# Minibinder variants against a PqqD family chaperone

The target is a PqqD family peptide modification chaperone.

Target sequence: MSKFIMRHPDLLAVPMDGDLVMMSISQGRYYGINPVGAIIWETLQTPQTMEQLYQAVVAEFAVDAETCANDVQSFITQLLDAQIVQYA

Starting binder sequence: LNFTIWWGDFDEDEPEDEEVRGLLELALEVLAEFWEFVREVREEGGEESDEELFELFIEEAAENEEEEVVRIARRFAPFFRAIFRRRRRQ

Here is the predicted structure of the unmutated complex.
Amino acid sequence: MSKFIMRHPDLLAVPMDGDLVMMSISQGRYYGINPVGAIIWETLQTPQTMEQLYQAVVAEFAVDAETCANDVQSFITQLLDAQIVQYA
Amino acid sequence: LNFTIWWGDFDEDEPEDEEVRGLLELALEVLAEFWEFVREVREEGGEESDEELFELFIEEAAENEEEEVVRIARRFAPFFRAIFRRRRRQ
Repeated sequence: MSKFIMRHPDLLAVPMDGDLVMMSISQGRYYGINPVGAIIWETLQTPQTMEQLYQAVVAEFAVDAETCANDVQSFITQLLDAQIVQYA
Repeated sequence: LNFTIWWGDFDEDEPEDEEVRGLLELALEVLAEFWEFVREVREEGGEESDEELFELFIEEAAENEEEEVVRIARRFAPFFRAIFRRRRRQ
């Protein structure tokens, strides 16, 4: 059974020349992610499974899915830990 | 692929005040307007730093009588400058 990942509702975000700057009111923090990471955020305009996020990265950067899978999962884990995204 | 994330703190106290949230939302809108300004300058070949363009942005907003933009940009200037510094380190 695939879980859906979604943007945390407390996050406010703005693009900055390809980067993404975000603020978490509940954490009292601001974050920046690079353009590769911003693709994840853009794809999460609607809830997505981990597989759909892999596919979005592959389509955008034309990379081998097996090569990037651990990197994508590690990044999503960081976003989950920071409460930037959550499981739906 | 290289996913990077950086972060900083902006509140040492609990931030659940609705007024603080509203101000941060306005600050992000002003930041978005600022980046549109930067993009336009860079498309025309401008080489000014983010900090220099931030001062010009405020001057232009003041000339256009956009008092709320000027107020928010100045109130949150330390946070914006911290963001500019972190981007330079990338």

All structures and outcomes described here are computed, not measured, and real binding may differ.

## Helix contacts and the loop after the strand

If the binder takes on p.Arg21Ile/p.Leu28Val/p.Ala82Met, its engagement with the target is expected to stay about the same. Originally, binder Arg21 rests on target Ile25, binder Leu28 covers target Leu12, Val14 and Met23, and binder Ala82 grazes target Tyr30. The variant cannot be placed reliably, so its contacts are unknown, and the starting design remains the parent sequence.

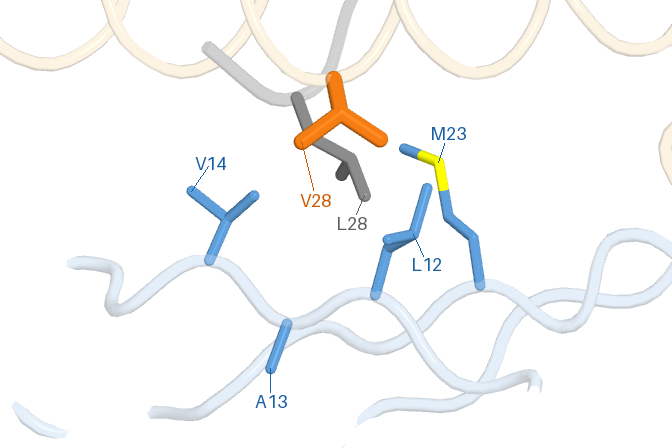
The p.Leu28Val site, with the old side chain in gray, the new one in orange and target Leu12, Ala13, Val14 and Met23 in blue. Each close-up shows one of several predicted models, with close polar atoms joined by dashes; a bond that most other predictions lack is treated as absent in the text.

The p.Phe10Val/p.Arg87Leu variant gains a great deal of predicted affinity and becomes the parent sequence. Binder Val10, in a loop, keeps the backbone hydrogen bond to target Gly28 and the packing on Gly28, Arg29 and Tyr30, and adds target Met23. Binder Leu87 packs against target Met16 and Asp19, giving up arginine's hydrogen bond to Met16 and salt bridges to Asp17 and Asp19. Binder Arg21 also gains contacts with target Ser26 and Gln27. Compact nonpolar side chains may fit better around the two methionines, but neither replacement can be credited alone.

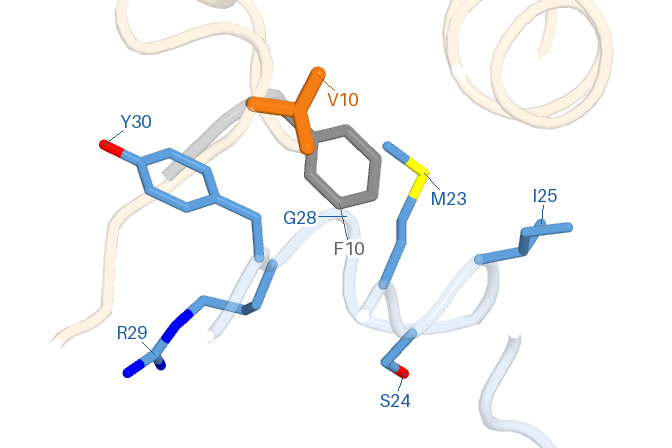
The p.Phe10Val site beside target Met23, Gly28, Arg29 and Tyr30.

## The strand and its flanking helices

If this binder is edited by p.Thr4Glu/p.Trp35Glu, it is predicted to bind much less strongly. In the parent sequence, loop residue Thr4 hydrogen-bonds to target Asn34 through both backbone and side chain. Binder Trp35, on the first helix, lies on target Met16 and hydrogen-bonds to Asp17. No dependable complex emerges to show how either glutamate behaves.

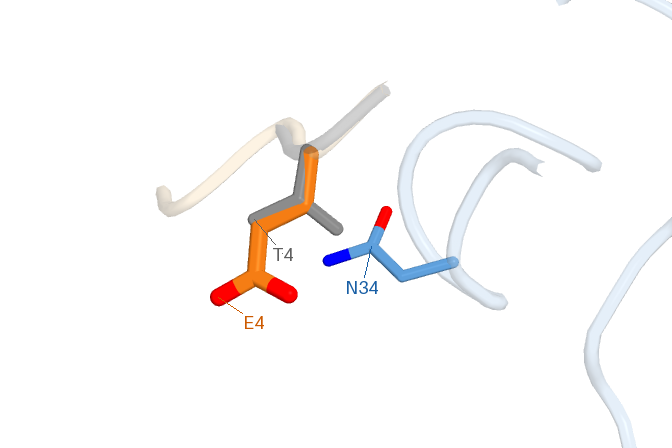
The p.Thr4Glu site next to target Asn34.

Relative to the parent sequence, p.Leu31Phe/p.Arg86Trp is predicted to bind far worse. Binder Leu31, on the first helix, contacts target Met16, while binder Arg86, on the third, only brushes target Tyr30. The aromatic rings may be too bulky for these sites, although the variant's placement is too uncertain to show a clash.

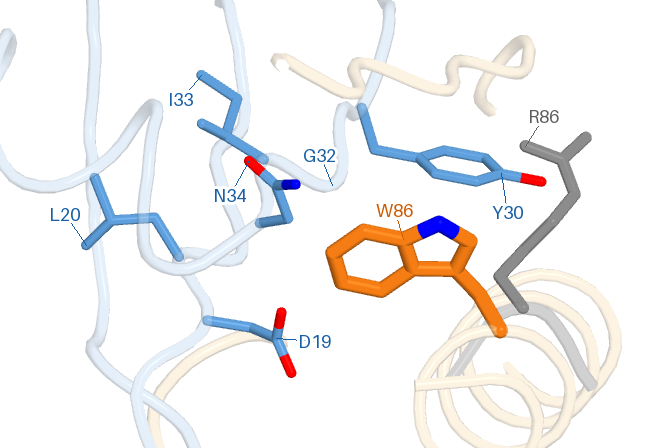
The p.Arg86Trp site, with target residues including Asp19, Leu20 and Tyr30.

Introducing p.Glu12Leu/p.Leu24Ile/p.Trp35Glu in the binder is expected to lower affinity sharply. Binder Glu12 is a loop residue with no lasting target contact, whereas binder Leu24 sits against target Met23 and Ile25, and binder Trp35 against target Met16 and Asp17. Isoleucine branches closer to the backbone than leucine and might fit the helix less well, but without a reliable structure the cause stays open.

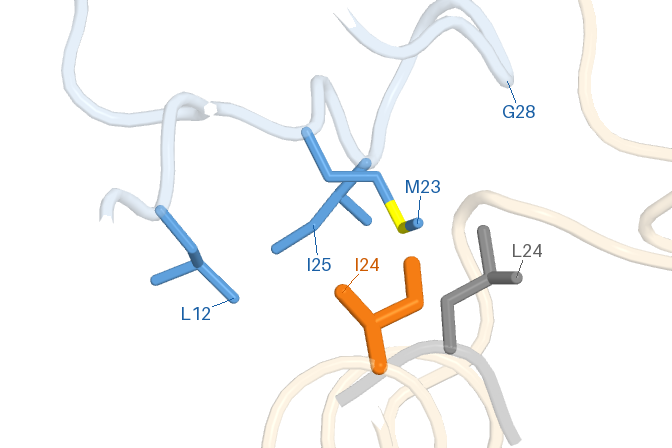
The p.Leu24Ile site among target Leu12, Met23, Ile25 and Gly28.

If the binder takes on p.Ile5Glu/p.Phe79Leu, its engagement is expected to be severely impaired. Binder Ile5, on the strand, packs against target Ile33, and binder Phe79, on the third helix, against target Met23 and Tyr30. The variant finds no trustworthy position, plausibly because it puts a charge into one nonpolar contact and shrinks the other.

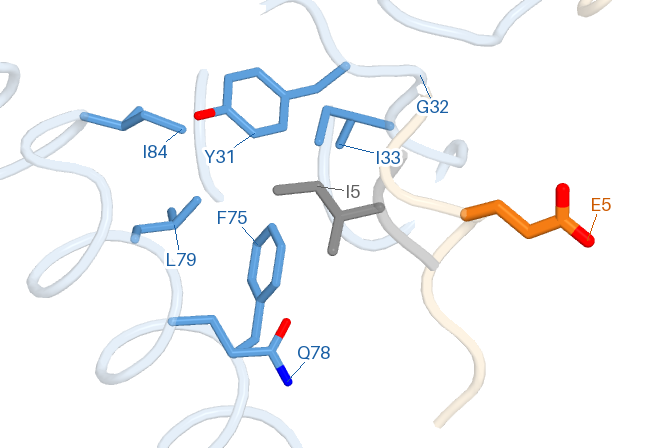
The p.Ile5Glu site, with target residues including Tyr31, Ile33, Phe75 and Leu79.

The p.Trp7Glu/p.Trp35Glu variant gains predicted affinity, and both replacements are carried forward. On the binder strand, Trp7 lay against target Arg29 and Tyr31; Glu7 keeps the tyrosine contact and forms a salt bridge with the arginine. Binder Glu35 still touches target Met16 and hydrogen-bonds to the Asp17 backbone, while binder Leu31 now reaches target Val21. The new charge pair may help, but it is not tested alone. Glu35 also appeared in two unfavorable variants, so its accompanying replacements evidently matter.

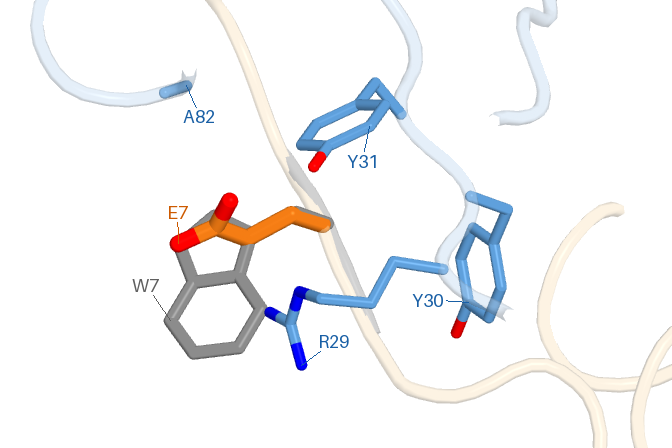
The p.Trp7Glu site facing target Arg29, Tyr30 and Tyr31.

## The periphery and the paired backbone

If this binder is edited by p.Glu18Gly/p.Arg88Lys, it is expected to bind far more weakly. Neither binder Glu18 nor Arg88 holds a steady contact with the target, and the variant has no reliable placement, so contacts do not explain the loss. Glycine could destabilize the first helix.

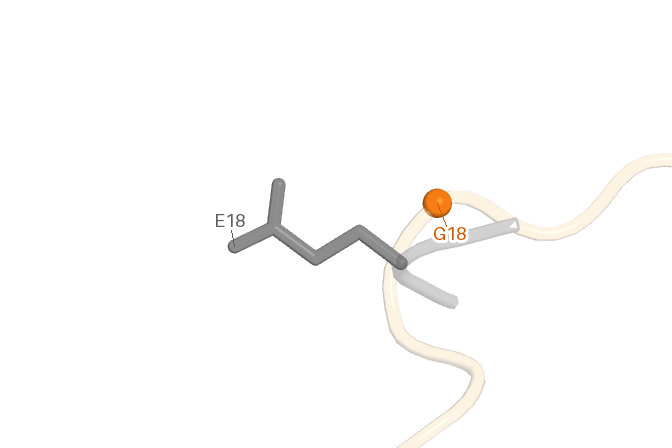
The p.Glu18Gly site, overlaid on the parent's pose, with no target residue near enough to draw.

Relative to the parent sequence, p.Asp9Glu/p.Leu24Ile is predicted to bind much worse. Binder Asp9 forms a salt bridge from the strand to target Arg29, and binder Leu24 meets target Met23 and Ile25. Both replacements conserve chemistry, yet the modelled complex becomes unreliable. A second loss involving Ile24 casts suspicion on its shape without isolating it.

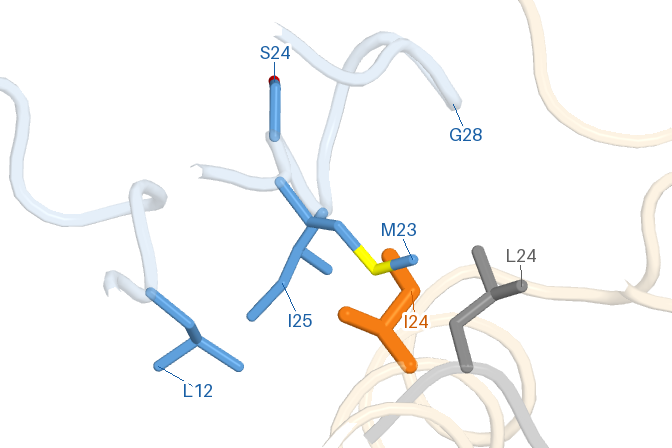
The p.Leu24Ile site, with target residues including Leu12, Met23 and Ile25.

On its own, p.Gly8Ser in the binder is expected to lower affinity greatly. Binder Gly8 pairs with target Tyr30 through a hydrogen bond between their backbones. The variant yields no convincing complex, which suggests that this strand position lacks room for even a small side chain or needs a backbone geometry that favors glycine.

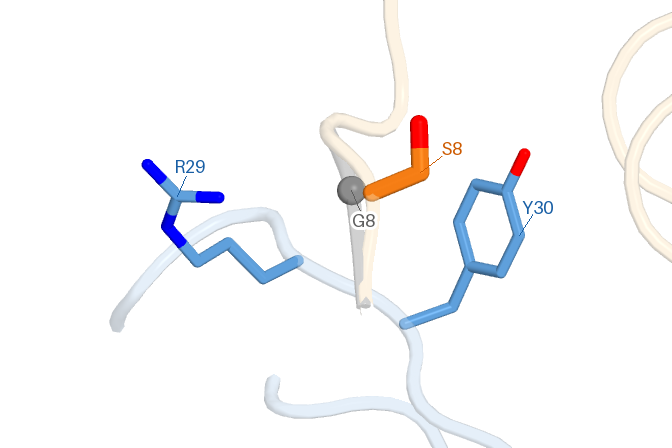
The p.Gly8Ser site opposite target Arg29 and Tyr30.

If the binder takes on p.Phe34Leu, its engagement is predicted to be greatly impaired. Neither side chain at this first-helix position makes a lasting target contact. Elsewhere, binder Arg21 loses its hold on target Ser26, Gln27 and Gly28, although binder Phe79 gains target Val21 and binder Arg86 forms a salt bridge with target Asp19. The phenylalanine may act indirectly, by holding the binder's helices in position.

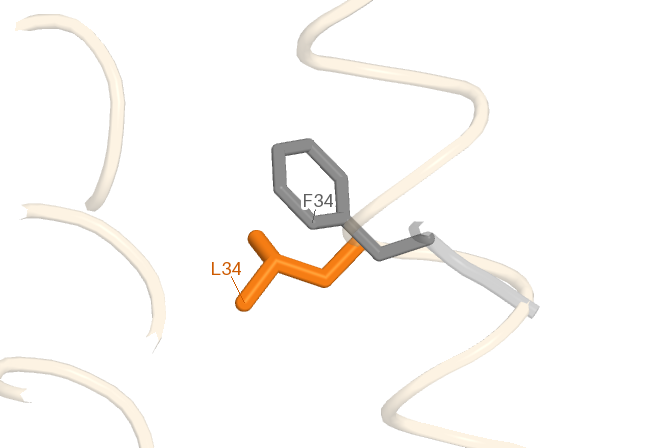
The p.Phe34Leu site, with no target residue close enough to show.

The p.Glu25Lys/p.Ala82Gly/p.Arg89Ala variant loses much of its predicted affinity. Binder Lys25 touches target Leu12 as glutamate did, and binder position 82 still only skims target Tyr30. Binder Ala89 lacks arginine's contact with target Asp17, and binder Arg21 again releases target Ser26, Gln27 and Gly28. The lost contacts, or a glycine loosening the third helix, could be responsible.

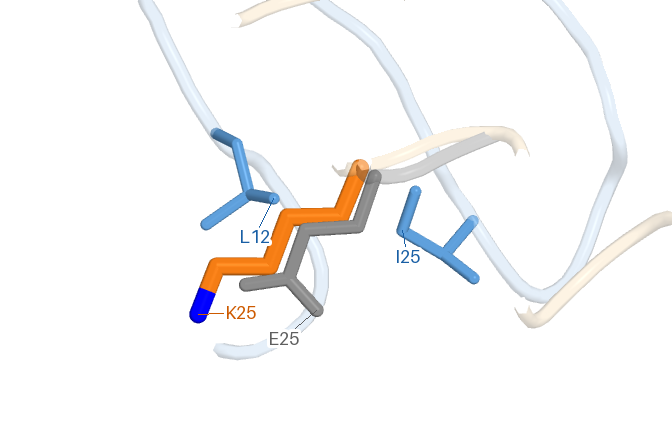
The p.Glu25Lys site near target Leu12 and Ile25.

If this binder is edited by p.Gly8Leu/p.Asp11Glu/p.Leu87Gln, it is predicted to bind much less strongly. Binder Asp11 has no steady target partner, binder Leu87 rests on target Met16 and Asp19, and binder Gly8 pairs with target Tyr30. The new contacts cannot be assigned. Given the result with serine, leucine at position 8 may suffice to explain the loss.

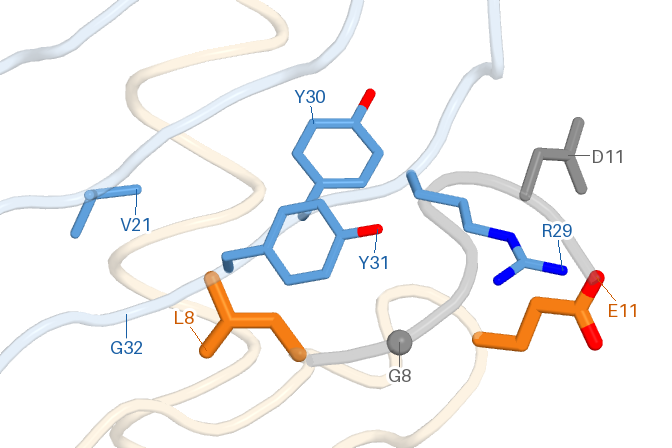
The p.Gly8Leu/p.Asp11Glu sites, with target Val21 and Arg29 through Gly32.

## The first helix and the strand's ends

Relative to the parent sequence, p.Glu25Arg is predicted to bind better, and it is carried forward. Binder Arg25 packs against target Leu12 just as glutamate did, so the contacts do not explain the gain. Arginine's longer reach or its charge may suit this part of the first helix. The result also argues against blaming positive charge alone for the earlier loss involving Lys25.

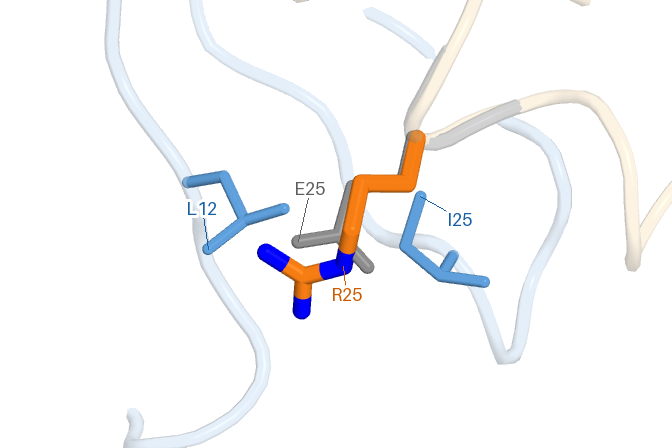
The p.Glu25Arg site near target Leu12 and Ile25.

The pair p.Asp9Gly/p.Ala82Ile is expected to lower affinity steeply. It removes the binder's Asp9 salt bridge to target Arg29 and enlarges a helix residue that scarcely reaches target Tyr30. A more flexible strand and crowding at binder position 82 are both plausible causes, and no dependable structure distinguishes them.

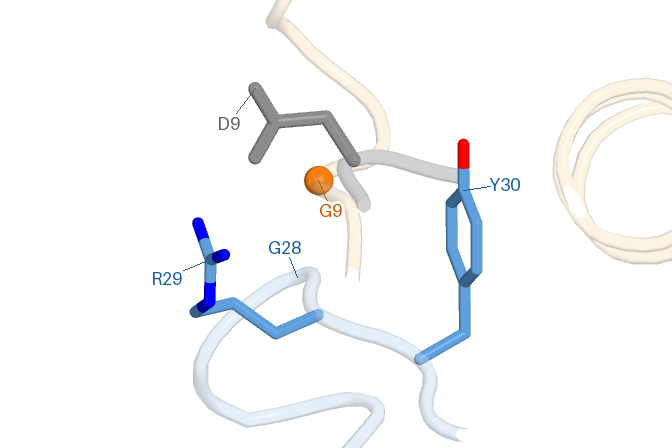
The p.Asp9Gly site alongside target Gly28, Arg29 and Tyr30.

If the binder takes on p.Arg21His/p.Leu28Gly, its engagement is expected to be much weaker. Binder Arg21 hydrogen-bonds to the backbone of target Ser26 and lies against Gln27 and Gly28, while binder Leu28 covers target Leu12, Val14 and Met23. The variant's position is unresolved, but histidine has less reach, and glycine would presumably uncover the nonpolar patch and weaken the helix.

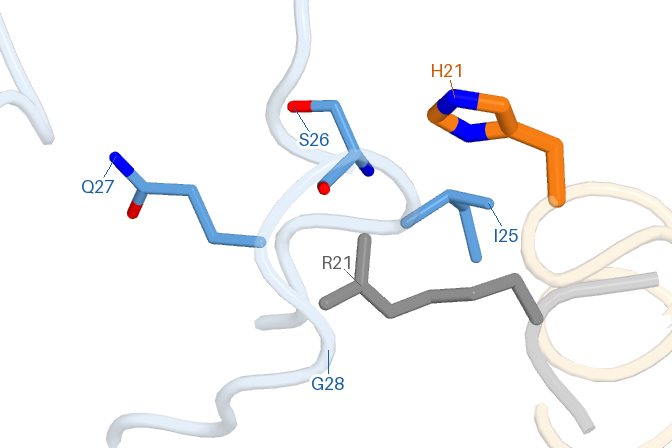
The p.Arg21His site, overlaid on the parent's pose, with target Ile25 through Gly28.

The p.Thr4Glu/p.Asp9Arg/p.Ile83Val variant gains predicted affinity and becomes the parent sequence. Binder Glu4 keeps the backbone hydrogen bonds to target Asn34 but loses threonine's side-chain bond. Binder Arg9 puts a like charge beside target Arg29 in place of a salt bridge, and binder Val83 retains target Tyr30 while losing Met16 and Val21.

These local changes do not explain the gain, which may reflect a shift nearby. Binder Pro15 now meets target Gln27 and Gly28, binder Arg21 trades target Ser26 and Gln27 for Ile25, and binder Leu24 leaves target Met23. The position 9 salt bridge appears dispensable in this combination.

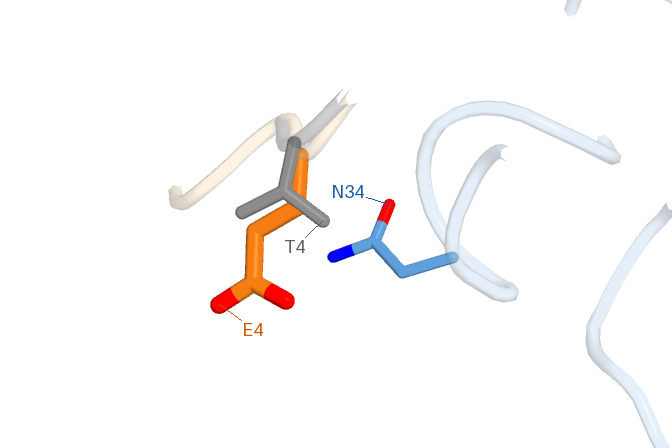
The p.Thr4Glu site beside target Asn34.

## The helix faces around target Met16 and Met23

If this binder is edited by p.Leu28Asn/p.Phe79Trp, it is expected to bind far less strongly. Binder Leu28 covers target Leu12, Val14 and Met23, and binder Phe79 meets target Met23 and Tyr30. Asparagine may be too polar for the first site or tryptophan too large for the second, though the variant cannot be positioned with confidence.

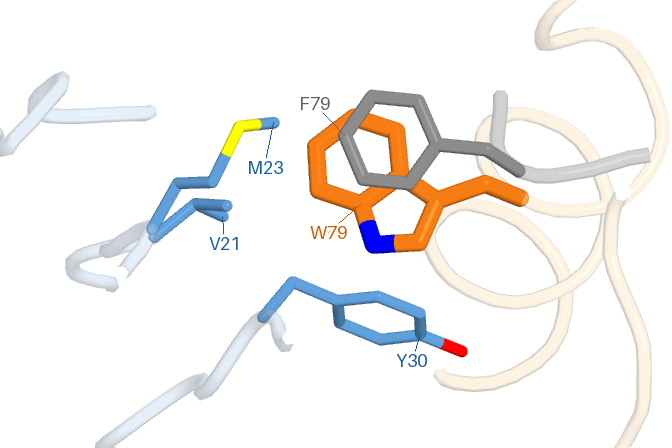
The p.Phe79Trp site, overlaid on the parent's pose, with target Val21, Met23 and Tyr30.

Relative to the parent sequence, p.Leu31Tyr/p.Arg89Val is predicted to bind far worse. Binder Leu31 sits on target Met16 and Val21, and binder Arg89 on target Asp17. The variant's contacts are uncertain, but a second loss with an aromatic residue at position 31 suggests limited room there.

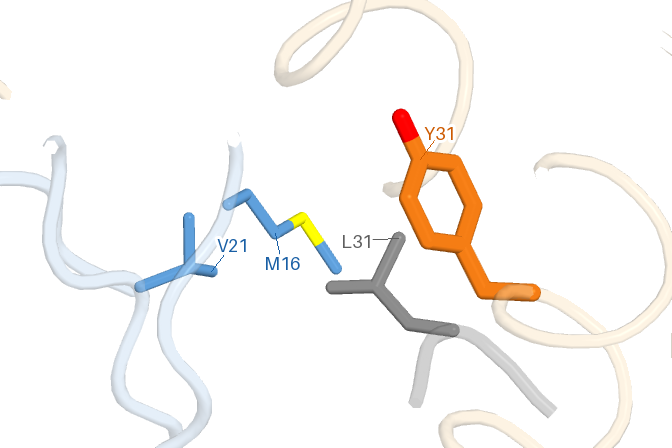
The p.Leu31Tyr site against target Met16 and Val21.

## The whole interface

The best design carries p.Thr4Glu/p.Trp7Glu/p.Asp9Arg/p.Phe10Val/p.Glu25Arg/p.Trp35Glu/p.Ile83Val/p.Arg87Leu. It is predicted to bind far better than the starting design, with a confidently modelled interface.

Its sequence is: LNFEIWEGRVDEDEPEDEEVRGLLRLALEVLAEFEEFVREVREEGGEESDEELFELFIEEAAENEEEEVVRIARRFAPFFRAVFRRLRRQ

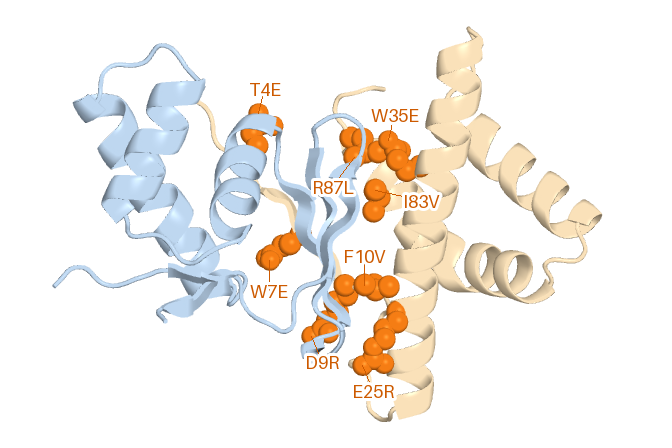
The whole final complex, with the target in pale blue, the binder in pale orange and side chains that differ from the start as orange spheres.

The predictions favor a binder whose backbone pairs with the target, joining binder positions 4, 6, 8 and 10 to target Asn34, Gly32, Tyr30 and Gly28, respectively. Glycine at position 8 is directly supported by a single replacement. Nonpolar side chains accompany this pairing: binder Ile5 meets target Ile33, and binder Val10 meets target Met23 and Tyr30. Binder Leu1 and Phe3, which were never varied, cover the surface around target Val36, Phe61 and Phe75.

On the helices and tail, the predictions favor leucines at binder positions 24, 28, 31 and 87, with Phe79 and Val83, over the target's largely nonpolar face of Leu12, Val14, Met16, Val21, Met23, Ile25 and Tyr30. These preferences come from combined replacements and remain tentative. Single replacements support binder Phe34, away from the interface, and Arg25, which rests on target Ile25 in the best design. Glutamate is accommodated at binder positions 7 and 35, against target Tyr31 and Met16, respectively.

The predictions disfavor a side chain at binder position 8 and, less certainly, glycine in the helices, aromatic bulk at position 31 and polar groups at positions 5 and 28. The best design retains no salt bridge to the target, so backbone pairing and well-fitted nonpolar packing appear to matter more here than matching charges.